# Side-chain swaps in a minibinder against a Brochothrix SLAP domain-containing protein

A methionine on a strand, with leucine and isoleucine nearby, marks the site addressed here on a SLAP domain-containing protein from Brochothrix. The binder is an 84-residue helical minibinder. All structures and binding effects described are computed predictions, not experimental measurements.

Target sequence: MDWMDYPDTLSADELLEQLNQANIKDFKGYLLFNAYHFQAKLVSIYHALQASDTIVLDLYNPNTDTGEDLLIAMTIDGDYIIEQNKTTLVVPVSLEAVQVERYPYPAVVFLKAYTAKKITSTILADV

Starting binder sequence: SGPTPEDYRELIEELKEEVEKFDIPEELREDLLEALEEAKEEGEPKKLMRFVMRVFIKHGLVSDPAYDSIRNFLIDRIQGFLRQ

The two are predicted to dock like this:
Amino acid sequence: MDWMDYPDTLSADELLEQLNQANIKDFKGYLLFNAYHFQAKLVSIYHALQASDTIVLDLYNPNTDTGEDLLIAMTIDGDYIIEQNKTTLVVPVSLEAVQVERYPYPAVVFLKAYTAKKITSTILADV
Amino acid sequence: SGPTPEDYRELIEELKEEVEKFDIPEELREDLLEALEEAKEEGEPKKLMRFVMRVFIKHGLVSDPAYDSIRNFLIDRIQGFLRQ
């Protein structure tokens, strides 16, 4: 995939811009890269996660300025991939906070690892 | 206790009713109604989103702002059902 050559230091907004300029709209019809139109949902996603379990603040940290957080992708099943504070969150369609997965690297690194089938997730399909 | 198979079929019929009301091209409407019927026949609620999103992918509308309200309505309704 084209993003395997992207720098590991690429920010979330630079990643989305590169995908947009390359006209890359999806990965295998499974990950949908439309963060522009999904960004409006980010606040509602965080509100739903807080309503599910207020103890998982470090997981998505809704009380900090989320102006830098970006929704990277939605799966065709409605799960989300979000970059927060240089980490990657995988959020299930159910929006159950206890099931959110956190990976200790930014979305570009996560996407490369996912493409290389190095991610073991209970949420994302192995495509 | 989660939603029953009857709850799922009722959701599908509600979504069909809403799709009938949207101001959208008839080809898109027909494809959405067909996808909802296929999802009902398949019978697994966790797969409902993919039936719907594949239609938006087919029509090139995933990123089209003119369809945000309709797409988000469907996404939100499906997520609300699965969240139960």

That methionine, target M74, forms a nonpolar patch with L32 and I76, bordered by the charged D77 and K41. The binder meets this surface with helices 3 and 4 and the loop between them. Every swap is in the binder, and each variant is compared with the parent sequence, meaning the best design so far.

## M53->F/V62->P/R71->K

In helix 3, M53 rests against target L32 and M74. Loop residue V62 grazes target N34, as does R71 in helix 4, which also brushes target H37. When these swaps are introduced, predicted binding is weakened. F53 adds target I76, but binder M49, I75 and Q79 lose contacts, suggesting that the rigid ring or the proline disturbs the fit.

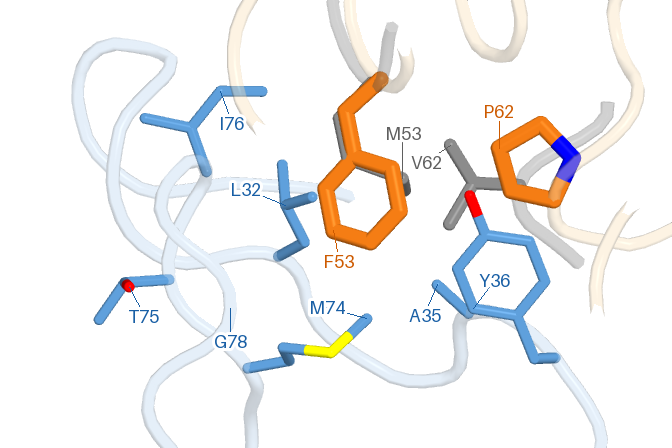
M53->F/V62->P near target L32, Y36, M74 and I76, with old side chains gray, new ones orange and target residues blue. Only one of the repeated predictions is pictured each time, with dashes for its possible hydrogen bonds; the discussion ignores those that don't recur across predictions.

## R50->Y/S63->R/D68->E

Here the swaps replace R50 in helix 3, which forms a salt bridge with target D77; loop residue S63, which skims target K25 and N34; and D68 in helix 4, which hydrogen-bonds to target H37. Modelled binding is greatly diminished. Y50 retains the backbone hydrogen bond to target I76 but cannot form the salt bridge, and E68 only brushes target H37. These losses probably outweigh R63's contacts with target K25 and A35.

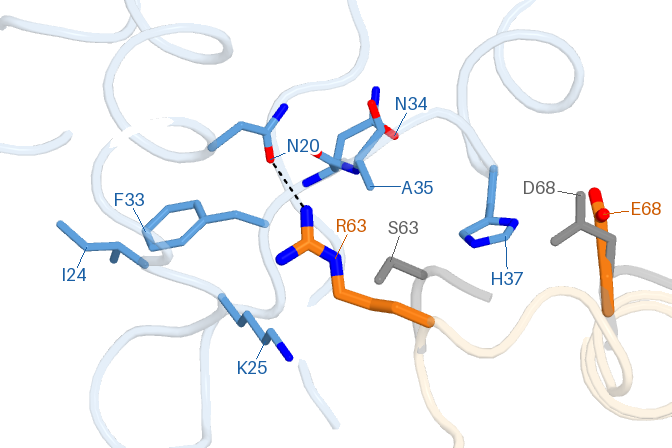
S63->R/D68->E beside target K25, N34, A35 and H37.

## R50->Q/I75->R/Q79->R

R50 pairs with target D77, while in helix 4, I75 touches target M74 and Q79 hydrogen-bonds to target G78 and Y80. This variant is expected to bind far less tightly than the parent sequence. No reliable bound arrangement emerges, but placing arginines near the target's nonpolar M74 and positive K41 is plausibly costly.

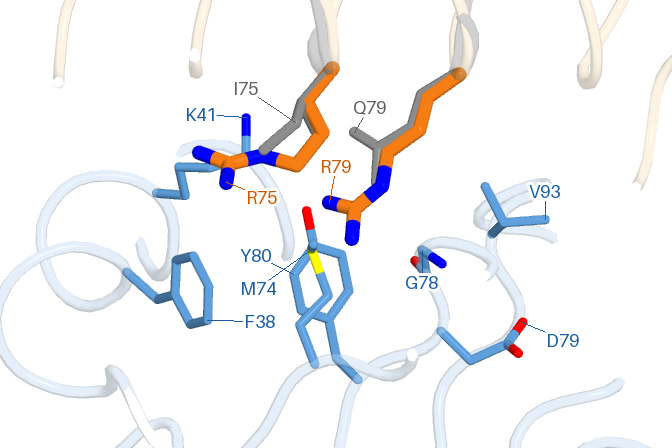
I75->R/Q79->R superimposed on the parent's pose, near target K41, M74 and Y80.

## M53->I/Q79->E

M53 lies against target L32 and M74, and Q79 bonds to target Y80 and the G78 backbone. The predicted effect of swapping both is weaker binding. I53 exchanges target L32 for I76, while E79 gains a salt bridge to target K41 but loses the backbone bond, having no amide hydrogen to donate. Binder D68 also releases target H37, so the losses may exceed the gains.

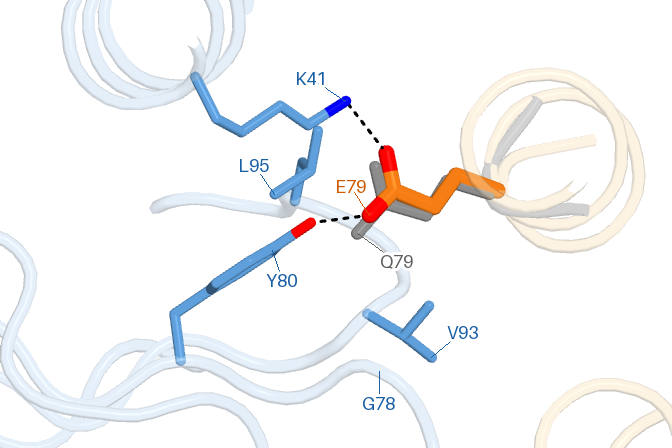
Q79->E among target K41, G78, Y80 and V93.

## M49->F/R50->Y/D76->Q

M49 in helix 3 contacts target D77 and G78, while R50 and helix 4's D76 pair with target D77 and K41, respectively. When all three are replaced, computed binding is sharply weakened. The binder cannot be placed with confidence, perhaps because both salt bridges are removed at once.

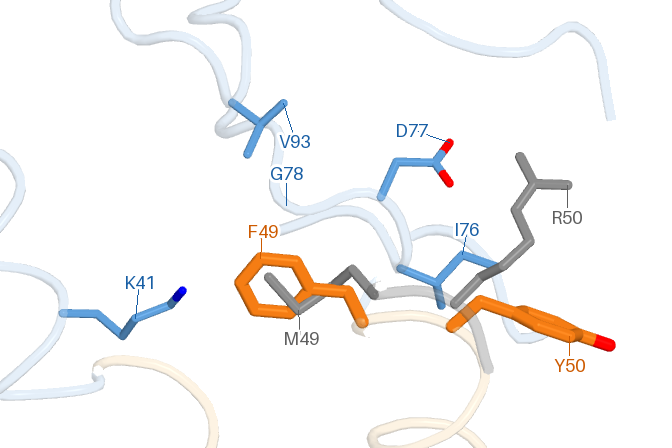
M49->F/R50->Y with target I76, D77, G78 and V93.

## I57->V/N72->D/Q79->E

Here Q79, the partner of target G78 and Y80, changes along with I57 in helix 3, which touches target L32, and N72 in helix 4, which grazes target K41. Predicted binding is enhanced, and this variant becomes the parent sequence.

V57 still reaches target L32, D72 has no lasting contact, and E79 pairs with target K41 while bonding to Y80. Glutamate seems suited to this lysine and hydroxyl, but it also appears in the weaker M53->I/Q79->E, so the accompanying swaps evidently matter.

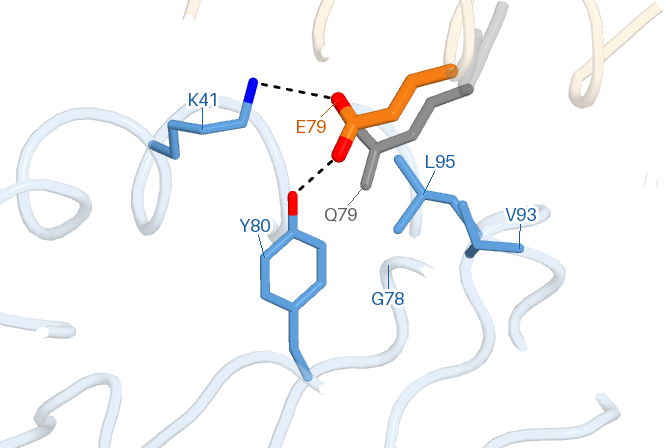
Q79->E with target K41, Y80, V93 and L95.

## K46->G/S63->G/R83->F

In the new parent sequence, K46 in helix 3 brushes target D77, S63 contacts target N34 and H37, and R83 in helix 4 leans on target L95. The variant is predicted to bind much less tightly. F83 adds target A48 and S94, but G63 loses a backbone hydrogen bond to target H37 and G46 makes no stable contact. Glycine's flexibility may loosen both helix and loop.

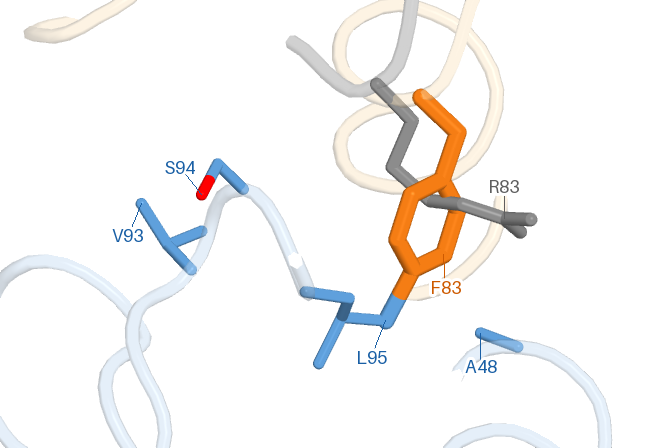
R83->F beside target A48, S94 and L95.

## M53->I/P65->E

M53 now rests on target M74, and loop residue P65 on target H37. The expected effect of these swaps is much weaker binding. I53 touches target I76 instead, E65 finds no steady partner, and binder I75 also leaves target M74. Uncovering that methionine may be the cost, although neither swap is isolated.

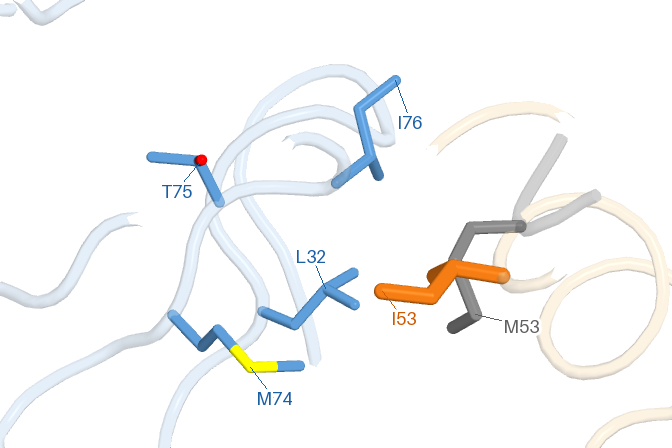
M53->I near target L32, M74 and I76.

## R50->Y/M53->I/E79->L

R50 holds target I76 and D77, M53 touches target M74, and E79 engages target K41 and Y80. When these swaps enter the parent sequence, predicted binding falls steeply. There is no dependable pose to inspect, but the loss of two charge pairs is a reasonable explanation.

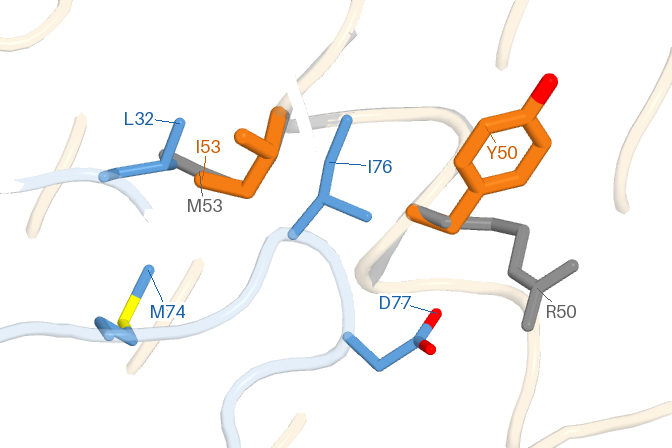
R50->Y/M53->I overlaid on the parent's pose, beside target M74, I76 and D77.

## R50->Y/E79->R/R83->E

Here three charged residues are examined: R50 and E79, paired with target D77 and K41, and R83, which contacts target L95. Computed binding is severely diminished, and the complex has no well-defined arrangement. Besides the lost pairing at binder position 50, R79 would probably repel target K41.

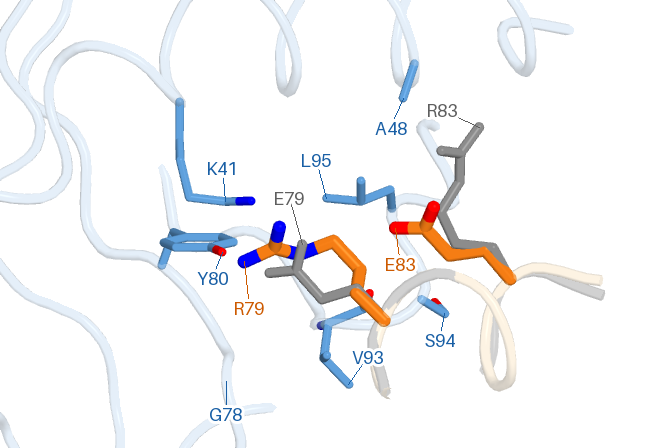
E79->R/R83->E placed on the parent's pose, near target K41, Y80 and L95.

## M53->I/R54->E/S63->Y

In helix 3, M53 touches target M74 and R54 touches target I76, while S63 meets target N34 and H37. This variant is expected to bind more tightly, and all three swaps are carried forward.

I53 spans target M74 and I76, E54 stays against target I76, and Y63 lies along target N34 and A35. Binder M49 and E79 gain target V93 and L95, respectively, although binder R50 loses its backbone hydrogen bond. Broader packing may explain the gain. Because I53 also occurs in weaker variants, any benefit from it seems to depend on context.

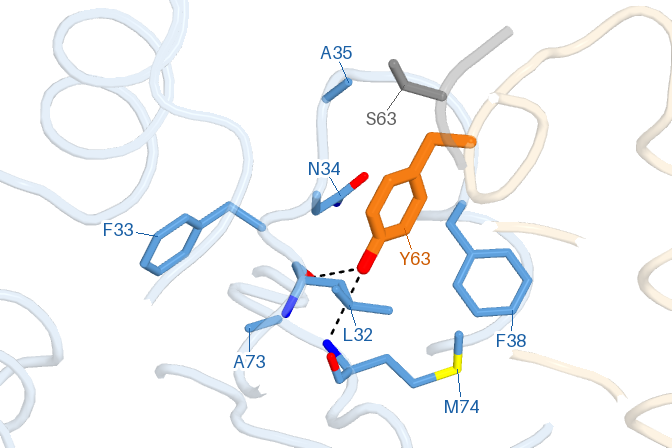
S63->Y among target F33, N34, A35 and F38.

## Y63->W/P65->S

Within the loop, Y63 contacts target N34 and A35, whereas P65 no longer has a consistent partner. The predicted effect is stronger binding, making this the parent sequence.

W63 hydrogen-bonds to the backbone of target F33 and nestles among target F33, N34, F38, L71 and M74. Its indole offers a broad nonpolar face and an NH donor, which probably suit this hydrophobic cluster and its accessible backbone. S65 makes no steady contact, though it could contribute through loop shape.

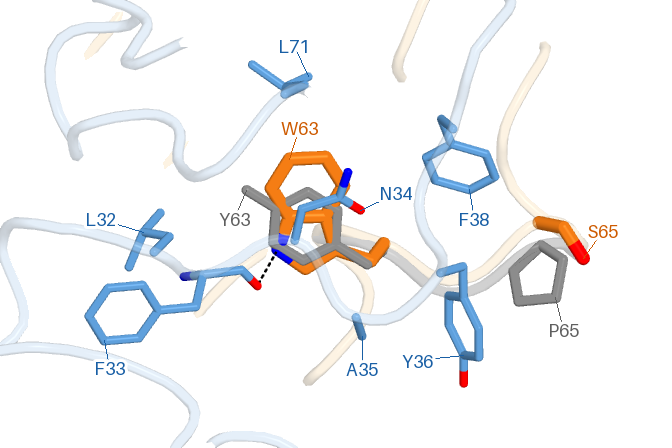
Y63->W/P65->S with target F33, N34, F38 and L71.

## I53->Q/W63->D

I53 covers target M74 and I76, and W63 occupies the cluster around target F38. When both swaps are made, modelled binding is greatly weakened. Q53 retains only target I76, and D63 touches only target K25 and N34. These polar side chains appear to leave the nonpolar surface poorly covered.

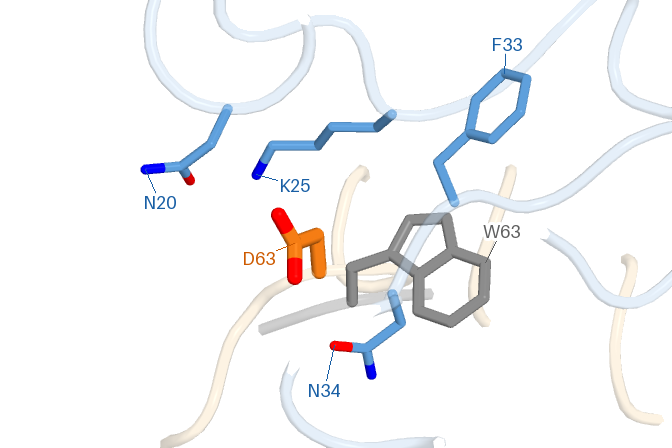
W63->D near target K25, F33 and N34, with the parent binder overlaid on the new pose.

## E54->Q/V62->I/E79->M

Here the swaps affect E54, on target I76; V62, on target L32; and E79, which engages target K41, Y80 and L95. Predicted binding is much diminished. Q54 keeps its contact, I62 shifts to target M74, and M79 meets target V93 and S94 without polar bonds. Binder D76 also loses its salt bridge, and leaving target K41 unpaired is a likely cause.

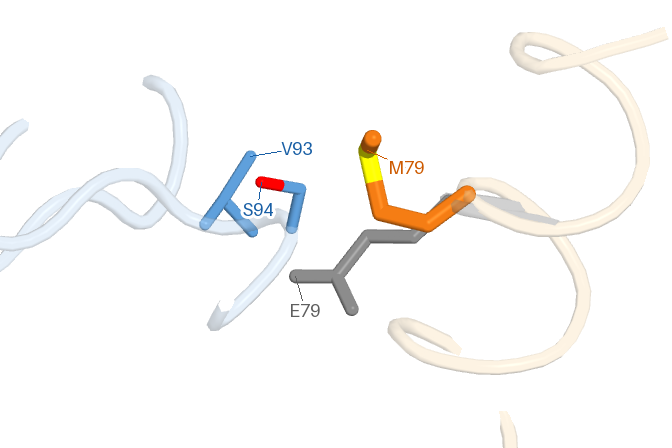
E79->M beside target V93 and S94, with the parent binder superimposed on the new pose.

## E54->W/V62->Y/L82->Q

E54 and V62 sit against target I76 and L32, respectively, and L82 in helix 4 against target V93 and S94. The variant is computed to bind far less tightly. W54 gains no partner, Y62 extends to target M74, and Q82 loses target S94. Binder W63 slips from target F33 and N34, possibly crowded by the neighbouring tyrosine.

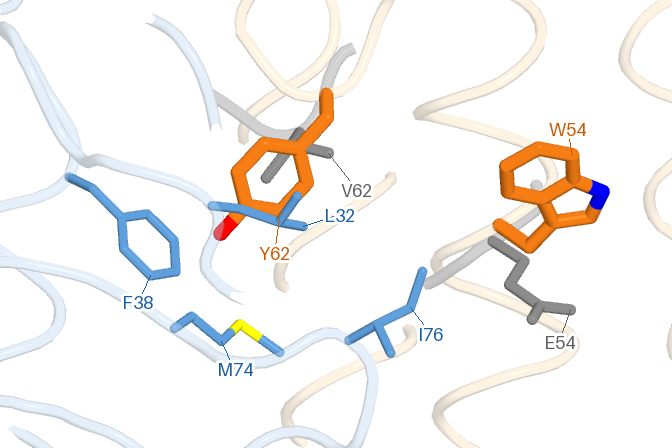
E54->W/V62->Y near target L32, F38, M74 and I76.

## I53->M/E54->R/W63->S

I53 and E54 share target I76, while I53 and W63 share target M74. The expected effect of restoring the starting residues is much weaker binding. M53 adds target L32, R54 keeps target I76, and backbone hydrogen bonds return at binder R50 and S63. These apparently cannot replace the tryptophan's packing, as serine is too small to fill its place.

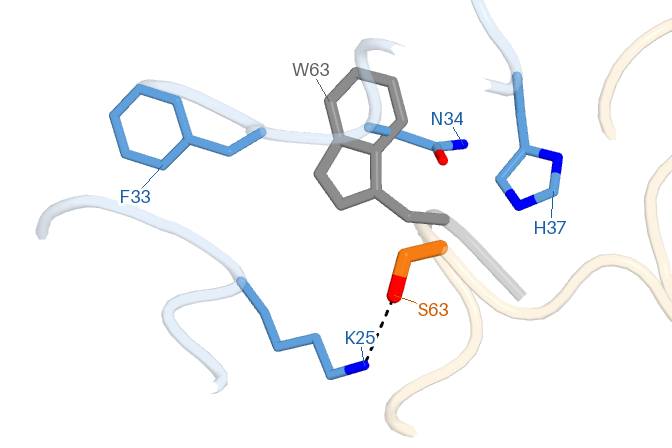
W63->S near target F33, N34 and H37, with the parent binder laid over the new pose.

## The design carrying M53->I/R54->E/I57->V/S63->W/P65->S/N72->D/Q79->E

The best design overall is the one reached with Y63->W/P65->S. It is predicted to bind far better than the starting design, and its interface is modelled with confidence.

Final binder sequence: SGPTPEDYRELIEELKEEVEKFDIPEELREDLLEALEEAKEEGEPKKLMRFVIEVFVKHGLVWDSAYDSIRDFLIDRIEGFLRQ

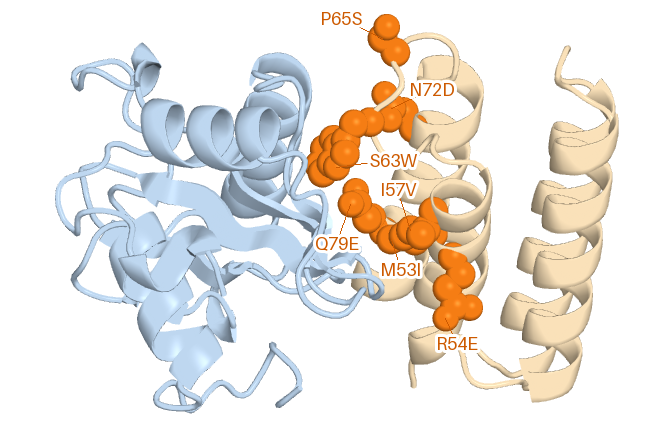
The final complex, with the target pale blue, the binder pale orange and side chains that differ from the start as orange spheres.

## What the target asks of a binder

The predictions favor a well-covered nonpolar patch with complementary charges at its edges, although every variant combines swaps and individual roles remain inferences. At binder position 63 they favor a large aromatic residue, especially tryptophan, which reaches target F38, L71 and M74 and bonds to the F33 backbone. Moderate aliphatic side chains complete the cover: I53 and I75 on target M74, V57 and V62 on target L32, and M49 and L82 on target V93.

At the edges, the predictions favor arginine at binder position 50, facing target D77, and acidic residues at 76 and 79, facing target K41, with E79 also bonding to target Y80. They disfavor variants that replace R50, put arginine or a nonpolar residue at 79, or trade W63 for a small polar residue. Combinations bringing aromatic bulk to 49, 53 or 62, or glycine to 46 and 63, are also predicted to bind less well, even where a new side chain gains contacts of its own.